Biochemist: The target is a DUF4377 domain-containing protein from Bacteroidota: MKNLIYIPIILLIIFACEKESTIVKVQYKVRKAYSETEITYRDVEKNLKTEMVDFQSGEDVWQYSFEGEKGDIVYISTRYVDSTSSVKVQVLLDGKIYKEGSSNNEPGIYVTISGTIPY

The starting binder is a nanobody: QVQLVESGGGLVQAGGSLRLSCAASGFTSSKLQMRWYRQAPGKEREWVAAIRTANGSTYYADSVKGRFTISRDNAKNTVYLQMNSLKPEDTAVYYCNVVDDDDPDDDEQYWGQGTQVTVSA

In silico complex, binder last:
């Protein structure tokens, strides 16, 4: 009965591969902001956190990085009120852009990125 | 074609002043951020000051606040850096840098060739 002997080995190989592939490096980035900007994001503990960040130059980059798992929720939302400011919001998974959004000269608008880390 | 040409560098004693100029040409956008960076020997390039053409706002690194002033000639598309109360620590090559502020999805930057500033004790 050679077929019954191979079933356990195949399952073990599949299980080991799944564990190695479930961890994803998540990065949130906020760039191109020139004024105080409200940033709300889902942190590593799965809580929403809000920060008020005073961007002063075009080189300032706010970022938050953590290890997540496939199937986890990512969330970041930004808002500025200065009519001459802008924002570019990026979510990266394993160093590659997953989603991004931007606004320019649109005070009071929320730029929001949300989604599930794909399998 | 976009061109940035810096001038006004030189040798000056500590406590002295210099005025740097950057002549910009070839830009089609009306909304620019015009910036100064500097790089001292053995150090990474660092941001110094910026001016936004959209609203005239100016920004400074903490190390130069109160000593340096960035300004712009609207008619000539030229940006200036007035450097007062110079210190030996200000010794660096100073670079003009311009970015298009009109599109946050555009990451293109333009750099000049640099001008040497040397501040002796």
């Amino acid at each position: 009965m050679k077929n019954l002997i191979y079933i356990p080995i195949i399952l073990l190989i599949i299980f080991a591969c799944e564990k190695e592939s479930t961890i994803v490096k998540v990065q949130y980035k906020v760039r191109k902001a020139y004024s105080e900007t409200e940033i709300t994001y889902r942190d590593v503990e799965k809580n929403l956190k809000t920060e008020m960040v005073d961007f002063q130059s075009g080189e300032d980059v706010w970022q938050y990085s953590f290890e997540g798992e496939k199937g986890d929720i990512v969330y970041i939302s930004t808002r500025y009120v200065d009519s001459t400011s802008s924002v570019k919001v990026q979510v990266l998974l394993d160093g590659k852009i997953y989603k991004e959004g931007s606004s320019n000269n649109e005070p009071g608008i929320y730029v929001t990125i949300s989604g599930t880390i794909p399998y | 074609q976009v061109q940035l040409v810096e001038s006004g560098g030189g040798l000056v004693q500590a406590g002295g002043s210099l005025r740097l100029s950057c002549a910009a040409s070839g830009f089609t956008s009306s909304k620019l951020q015009m910036r100064w960076y500097r790089q001292a020997p053995g150090k990474e390039r660092e941001w110094v000051a910026a001016i936004r053409t959209a609203n005239g706002s100016t920004y400074y690194a903490d190390s130069v606040k109160g000593r340096f002033t960035i300004s712009r000639d609207n008619a000539k598309n030229t940006v200036y850096l007035q450097m007062n109360s110079l210190k030996p620590e200000d010794t660096a090559v100073y670079y003009c840098n311009v970015v298009d502020d009109d599109d946050p999805d555009d990451d293109e930057q333009y750099w000049g060739q640099g001008t040497q500033v040397t501040v002796s004790a």

Numbering is sequential along each chain. What is the site like?

Structural biologist: It spans target strands bearing R31, S86, K88, Q90 and S102 to N104, and loops bearing K32, Y34, Q56 to E59 and T84. All structures and binding effects here come from prediction, not laboratory tests. The starting nanobody has no reliable placement, so its contacts are unknown.

Biochemist: Round one replaces binder R with D at position 52 in CDR2, and D with E at 102 in CDR3. What happens to predicted binding?

Structural biologist: It gets weaker. One replacement reverses a charge and the other lengthens an acid, but without a dependable pose neither can be blamed.

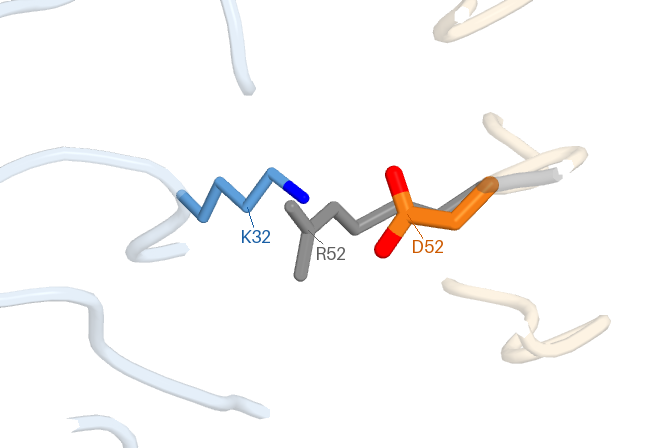
R to D at 52 near target K32, with the old side chain gray, the new one orange and target residues blue. In every panel, a dashed line is a polar contact in that particular model; only those that persist from model to model count as bonds in the text.

Biochemist: Do R to D at 35 in CDR1, D to W at 101 and P to K at 104 make the modelled binder less effective?

Structural biologist: Yes, less effective. Charge, bulk and loop flexibility change together, and the placement stays uncertain.

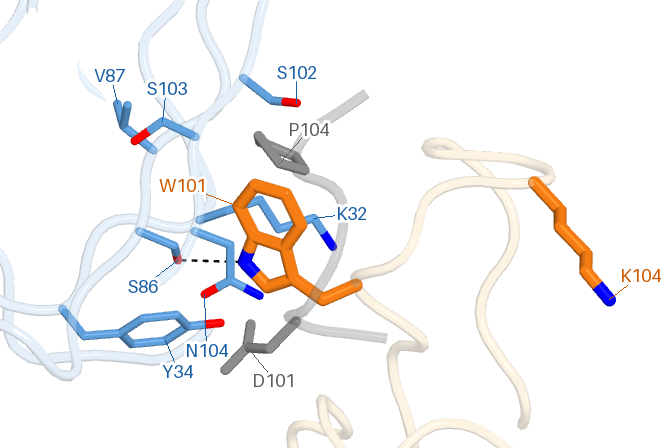
D to W at 101 and P to K at 104, with target K32, Y34 and S86.

Biochemist: Is predicted binding enhanced by Q to V at 33 in CDR1 with P to D at 104?

Structural biologist: No, it is essentially unaltered, with no clear pose. We keep the starting sequence.

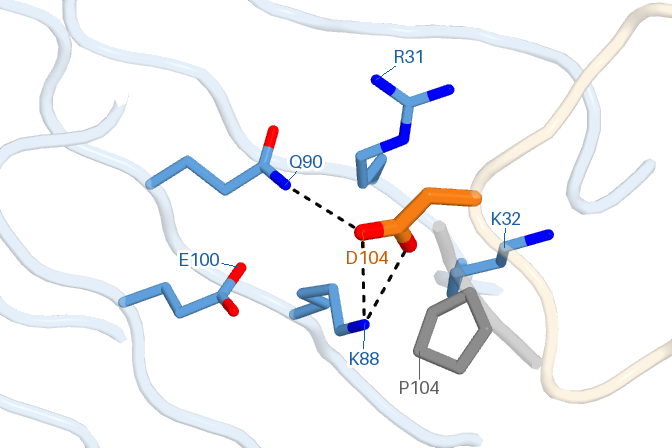
P to D at 104, with target R31, K32 and K88.

Biochemist: Is computed binding better after R to I at 35 and D to E at 105, or not?

Structural biologist: It's worse. A positive charge goes and an acid lengthens, but there are no trustworthy contacts to interpret.

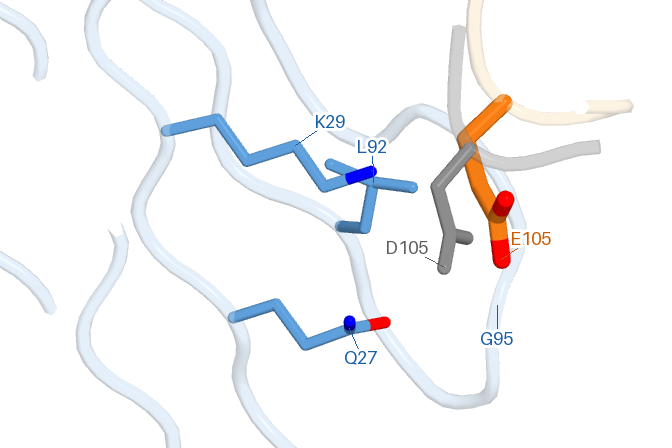
D to E at 105, with target Q27, K29 and L92.

Biochemist: With R to Q at 35, D to I at 101 and D to E at 103, is it predicted to bind more strongly?

Structural biologist: No, it appears to bind more weakly, and it still finds no definite position.

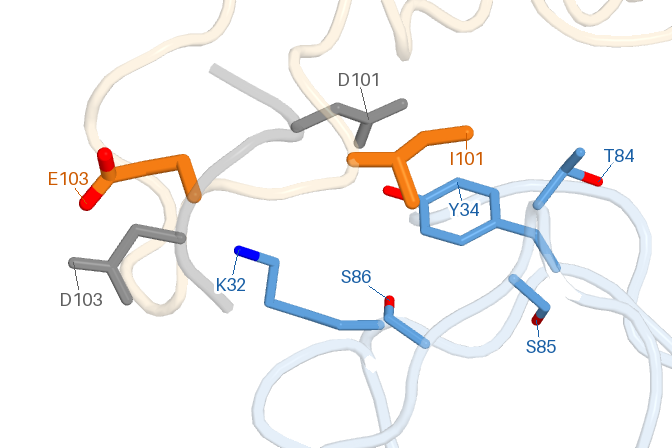
D to I at 101 and D to E at 103, with target K32, Y34 and T84.

Biochemist: Suppose we have K to V at 31 and R to S at 52. Would the predicted binder be poorer?

Structural biologist: Yes, poorer. Two positive charges disappear, though no reliable structure shows whether that is why.

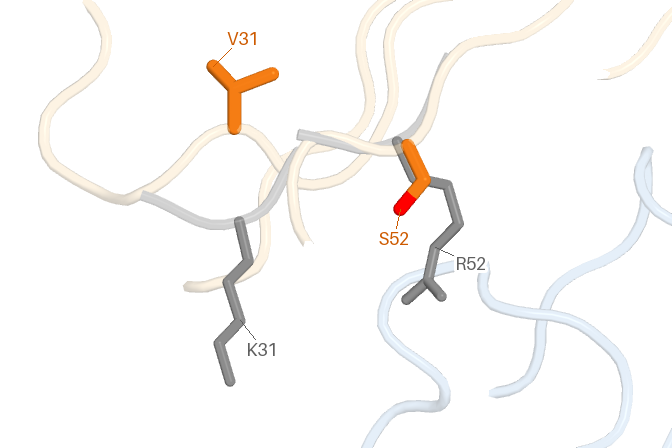
K to V at 31 and R to S at 52, with no target residue close enough to draw.

Biochemist: What happens to modelled binding with R to K at 35, R to E at 52 and D to R at 106?

Structural biologist: It weakens, again without a settled pose. The starting sequence remains our working design.

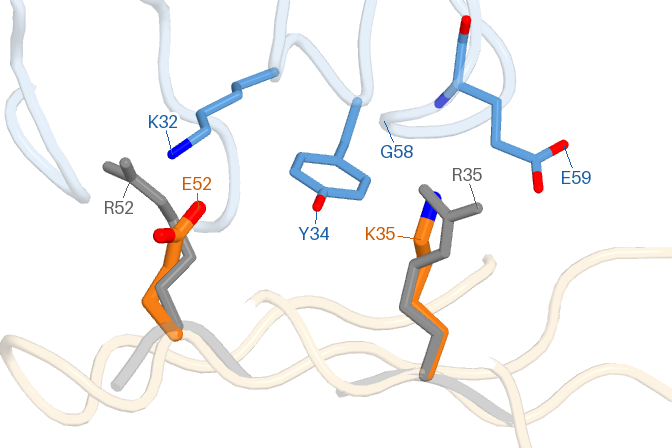
R to K at 35 and R to E at 52, with target K32, Y34 and E59.

Biochemist: Do Q to V at 33 and S to G at 57, in CDR2, make predicted binding less effective?

Structural biologist: No, more effective, and both carry forward. A pose emerges, with binder V33 grazing target K32 and Y34, and G57 brushing target T84. Smaller side chains may allow a closer approach, although V33 brought no gain with its earlier partner.

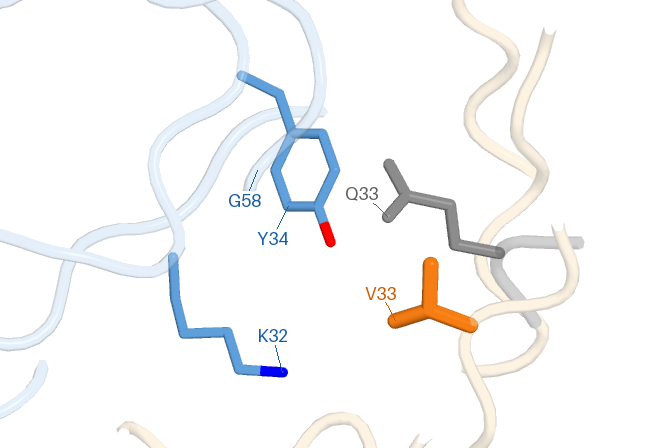
Q to V at 33, with target K32, Y34 and G58.

Biochemist: Next come Y to H at 59 in CDR2, and V to D at 99 and D to E at 100 in CDR3. Y59 lies against target Y34 and T84, hydrogen-bonding to the latter's backbone. V99 skims target K32, which D100's backbone bonds to. Is predicted binding enhanced?

Structural biologist: Yes, enhanced, and this becomes the working design. H59 keeps the packing and bonds to the backbones of both target residues. D99 forms a salt bridge with target K32, though near the like-charged E59, while E100 has no lasting contact. Binder V33 and R35 engage target Y34, and R35 bonds to target S57's backbone. These gains plausibly outweigh losses such as binder D102's salt bridge to target K88.

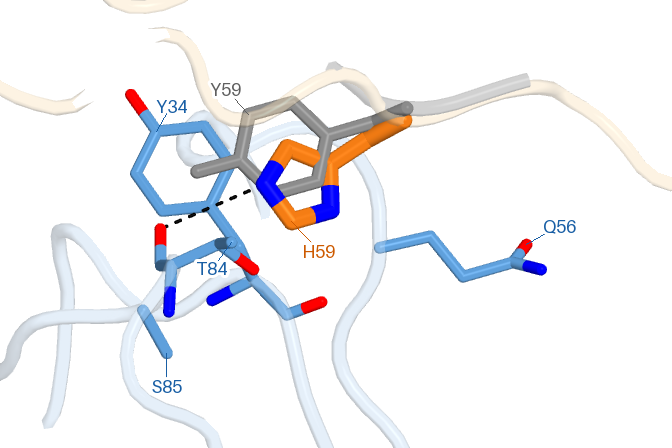
Y to H at 59, with target Y34, Q56 and T84.

Biochemist: Now R to N at 35 and D to Q at 106. R35 bonds to target Y34 and S57 and pairs with E59. D106 rests on target K32 and forms a salt bridge with K88. Is predicted binding better, or not?

Structural biologist: It's far worse, and the pose becomes unreliable. Neutral amides cannot form either salt bridge, a likely cause.

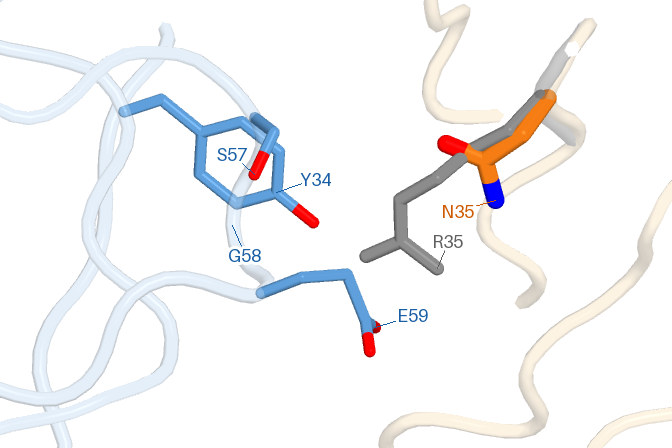
R to N at 35, with target Y34, S57 and E59.

Biochemist: Consider R to K at 52, H to N at 59 and D to Y at 106. R52 lies on target Y34 and bonds to N105 and the backbone of T84 and S85. H59 holds target Y34 and T84, and D106 pairs with K88. Is stronger binding predicted?

Structural biologist: No, much weaker. K52 keeps target Y34 and N105 but trades the backbone bonds for one to S86. N59 bonds to the backbone of target Y34 and Q56 without the ring's packing, and Y106 has no stable partner. Binder R35 also loses its salt bridge, so the damage is probably shared.

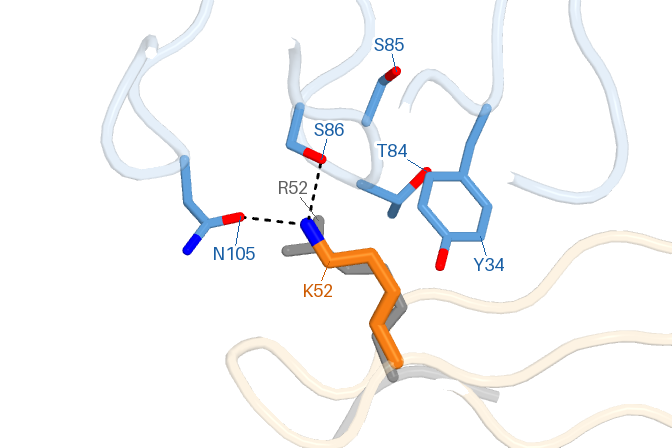
R to K at 52, with target Y34, T84, S86 and N105.

Biochemist: Suppose we make R to K at 35, which pairs with target E59, and D to Y at 102, which has no persistent contact. Would the modelled binder be poorer?

Structural biologist: Yes, far poorer, with no credible pose. Lysine keeps the charge but may not match arginine's spread of hydrogen bonds. The bulky tyrosine could also be responsible.

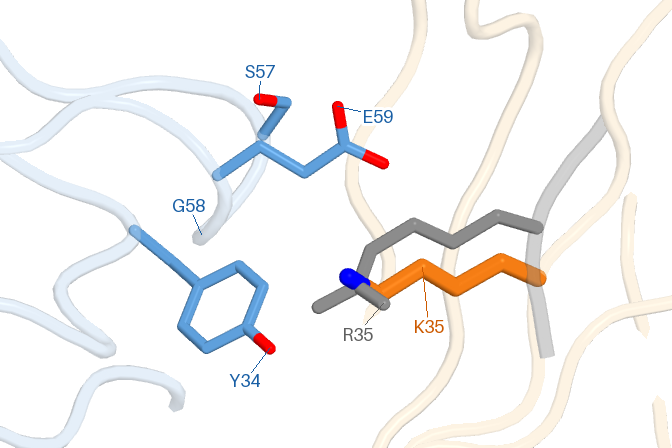
R to K at 35, with target Y34, S57 and E59.

Biochemist: Take N to H at 55, H to I at 59 and D to Y at 99. N55 touches target T84 and bonds to S83's backbone, H59 holds target Y34 and T84, and D99 pairs with target K32. What happens to predicted binding?

Structural biologist: It falls sharply, and the placement is lost. Isoleucine's side chain cannot hydrogen-bond and tyrosine cannot form the salt bridge; either may contribute.

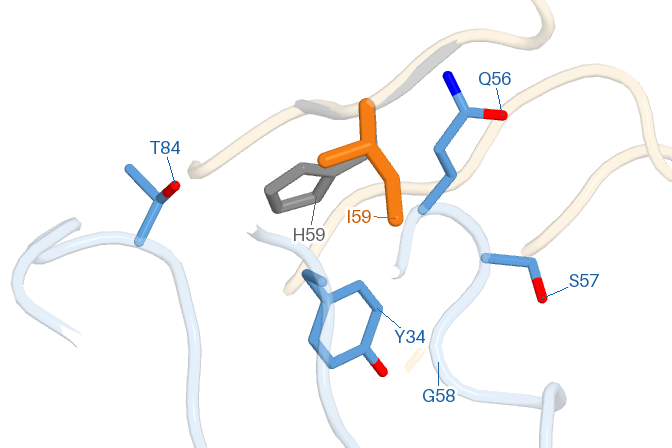
H to I at 59, with target Y34, Q56 and T84.

Biochemist: Then H to Y at 59, D to M at 103 and P to N at 104. H59 sits on target Y34 and T84, D103 just reaches target K88, and P104 has no regular partner. Is computed binding less effective?

Structural biologist: No, far more effective, so all three enter the working design. The restored Y59 packs against target Y34 and bonds to T84's side chain and backbone. M103 nestles among target K32, S86, S102 and N104, its backbone bonding to K88. Binder N104's backbone bonds to target K32, and binder D105 gains target R31 and Q90. Methionine's flexible, nonpolar chain may fill space that aspartate cannot, and unlike proline, asparagine has a backbone NH to offer. No replacement earns the credit alone.

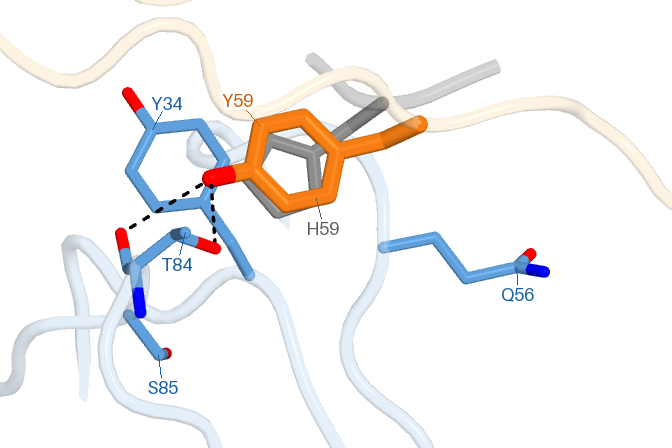
H to Y at 59, with target Y34, Q56 and T84.

Biochemist: V33 and Y59 both rest on target Y34, and Y59 also bonds to T84. Is predicted binding enhanced by V to Y at 33 and Y to Q at 59?

Structural biologist: No, greatly diminished, with no dependable pose. Position 33 may be crowded, while position 59 loses its ring.

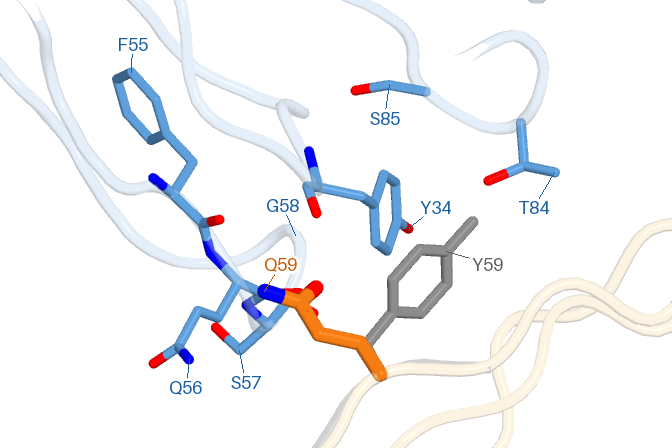
Y to Q at 59, with target Y34, Q56 and T84.

Biochemist: At those same Y34 contacts, try V to W at 33 and Y to T at 59, plus D to Q at 107, where aspartate pairs with target K32. Is modelled binding better, or not?

Structural biologist: Much worse. W33 packs on and bonds to target Y34, but T59 shifts to target Q56 and Q107 hardly reaches K32. Binder D62 also loses target Q56. Tryptophan's contacts apparently cannot offset the lost ring and salt bridge.

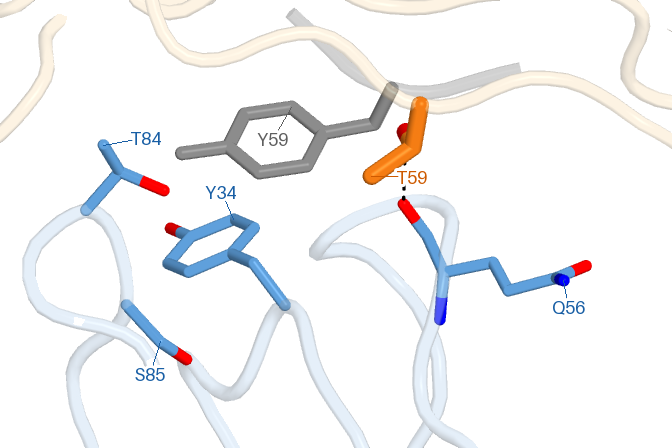
Y to T at 59, with target Y34, Q56 and T84.

Biochemist: V33 lies against target Y34, and G57 lightly touches target T84. With V to T at 33 and G to I at 57, is stronger binding predicted?

Structural biologist: No, far weaker, and the pose is uncertain. Threonine adds polarity to a packing contact, and isoleucine may not fit where glycine does.

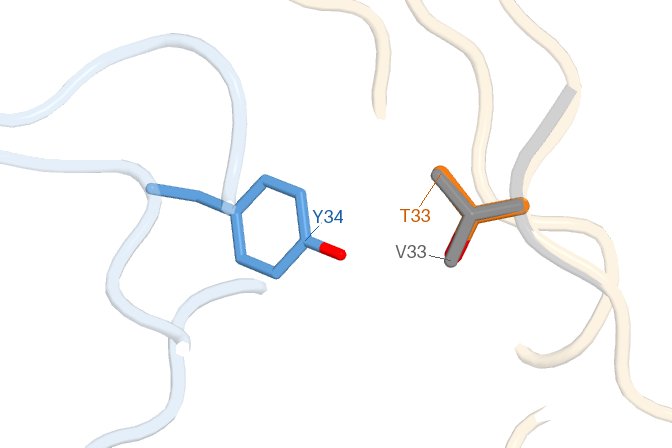
V to T at 33, with target Y34.

Biochemist: Suppose we make A to I at 50 in CDR2 and D to E at 105. A50 grazes target S57. D105 forms salt bridges with target R31 and K88 and bonds to Q90, near the like-charged E100. Would the predicted binder be poorer?

Structural biologist: Yes, poorer. I50 packs against target S57, but E105 keeps only the unfavorable neighbor, and binder Y60 and D62 lose target Q56. The longer acid probably misplaces its charge, and isoleucine may disturb the nearby framework contacts.

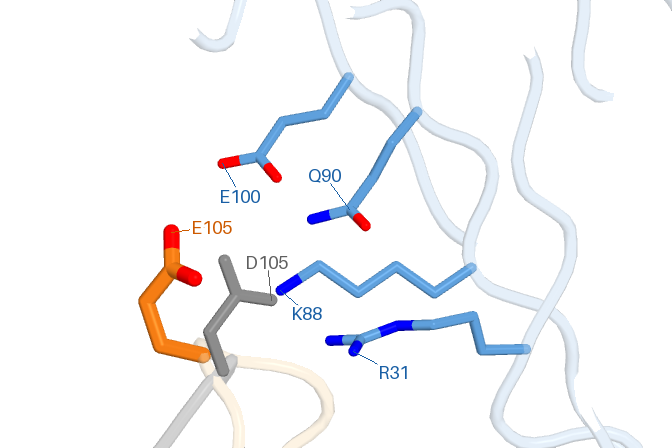
D to E at 105, with target R31, K88, Q90 and E100.

Biochemist: R35 pairs with target E59, A50 skims target S57, and D105 bridges target R31 and K88. What happens to predicted binding with R to S at 35, A to P at 50 and D to S at 105?

Structural biologist: It drops steeply, leaving no reliable pose. The serines remove salt bridges at both positions, and proline may distort the binder's strand.

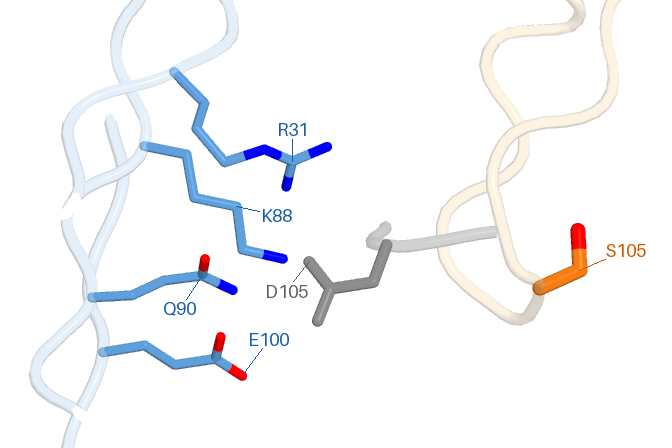
D to S at 105, with target R31, K88, Q90 and E100.

Biochemist: Which design is best overall?

Structural biologist: The one from round fourteen, with a confident modelled interface and far better predicted binding than the start. It carries V33, G57, D99, E100, M103 and N104: QVQLVESGGGLVQAGGSLRLSCAASGFTSSKLVMRWYRQAPGKEREWVAAIRTANGGTYYADSVKGRFTISRDNAKNTVYLQMNSLKPEDTAVYYCNVDEDDMNDDDEQYWGQGTQVTVSA

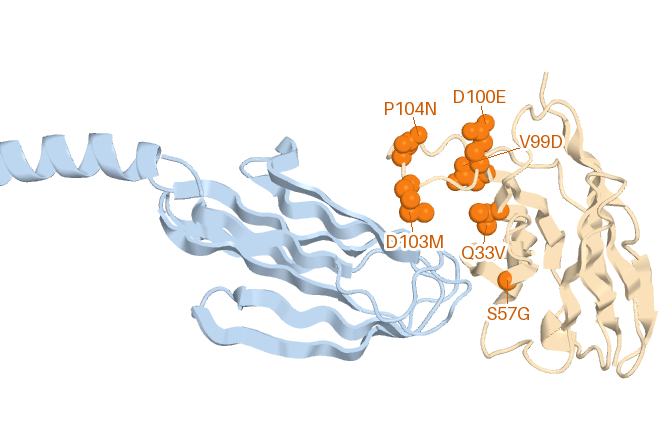
The final complex, with the target pale blue, the binder pale orange and side chains that differ from the start as orange spheres.

Biochemist: So what does this target want from a binder?

Structural biologist: The predictions favor surrounding target Y34 with a compact valine at binder position 33, arginine at 52 and a hydrogen-bonding ring at 59, tyrosine in the best design. Binder R52, N55 and Y59 also bond to target T84's backbone, while framework W47, Y60 and D62 hold the target's Q56 loop.

They also favor matched charges: binder R35 against target E59, D105 between target R31 and K88, and D107 against target K32. Methionine at binder position 103 supplies packing, and the CDR3 backbone bonds to target K32 and K88.

Avoid neutralizing those charges, removing the ring at 59, or adding bulk at 33, 50 or 57. Even lysine for arginine and glutamate for D105 appear only in poorer designs. Since replacements always come in groups, each preference remains an inference.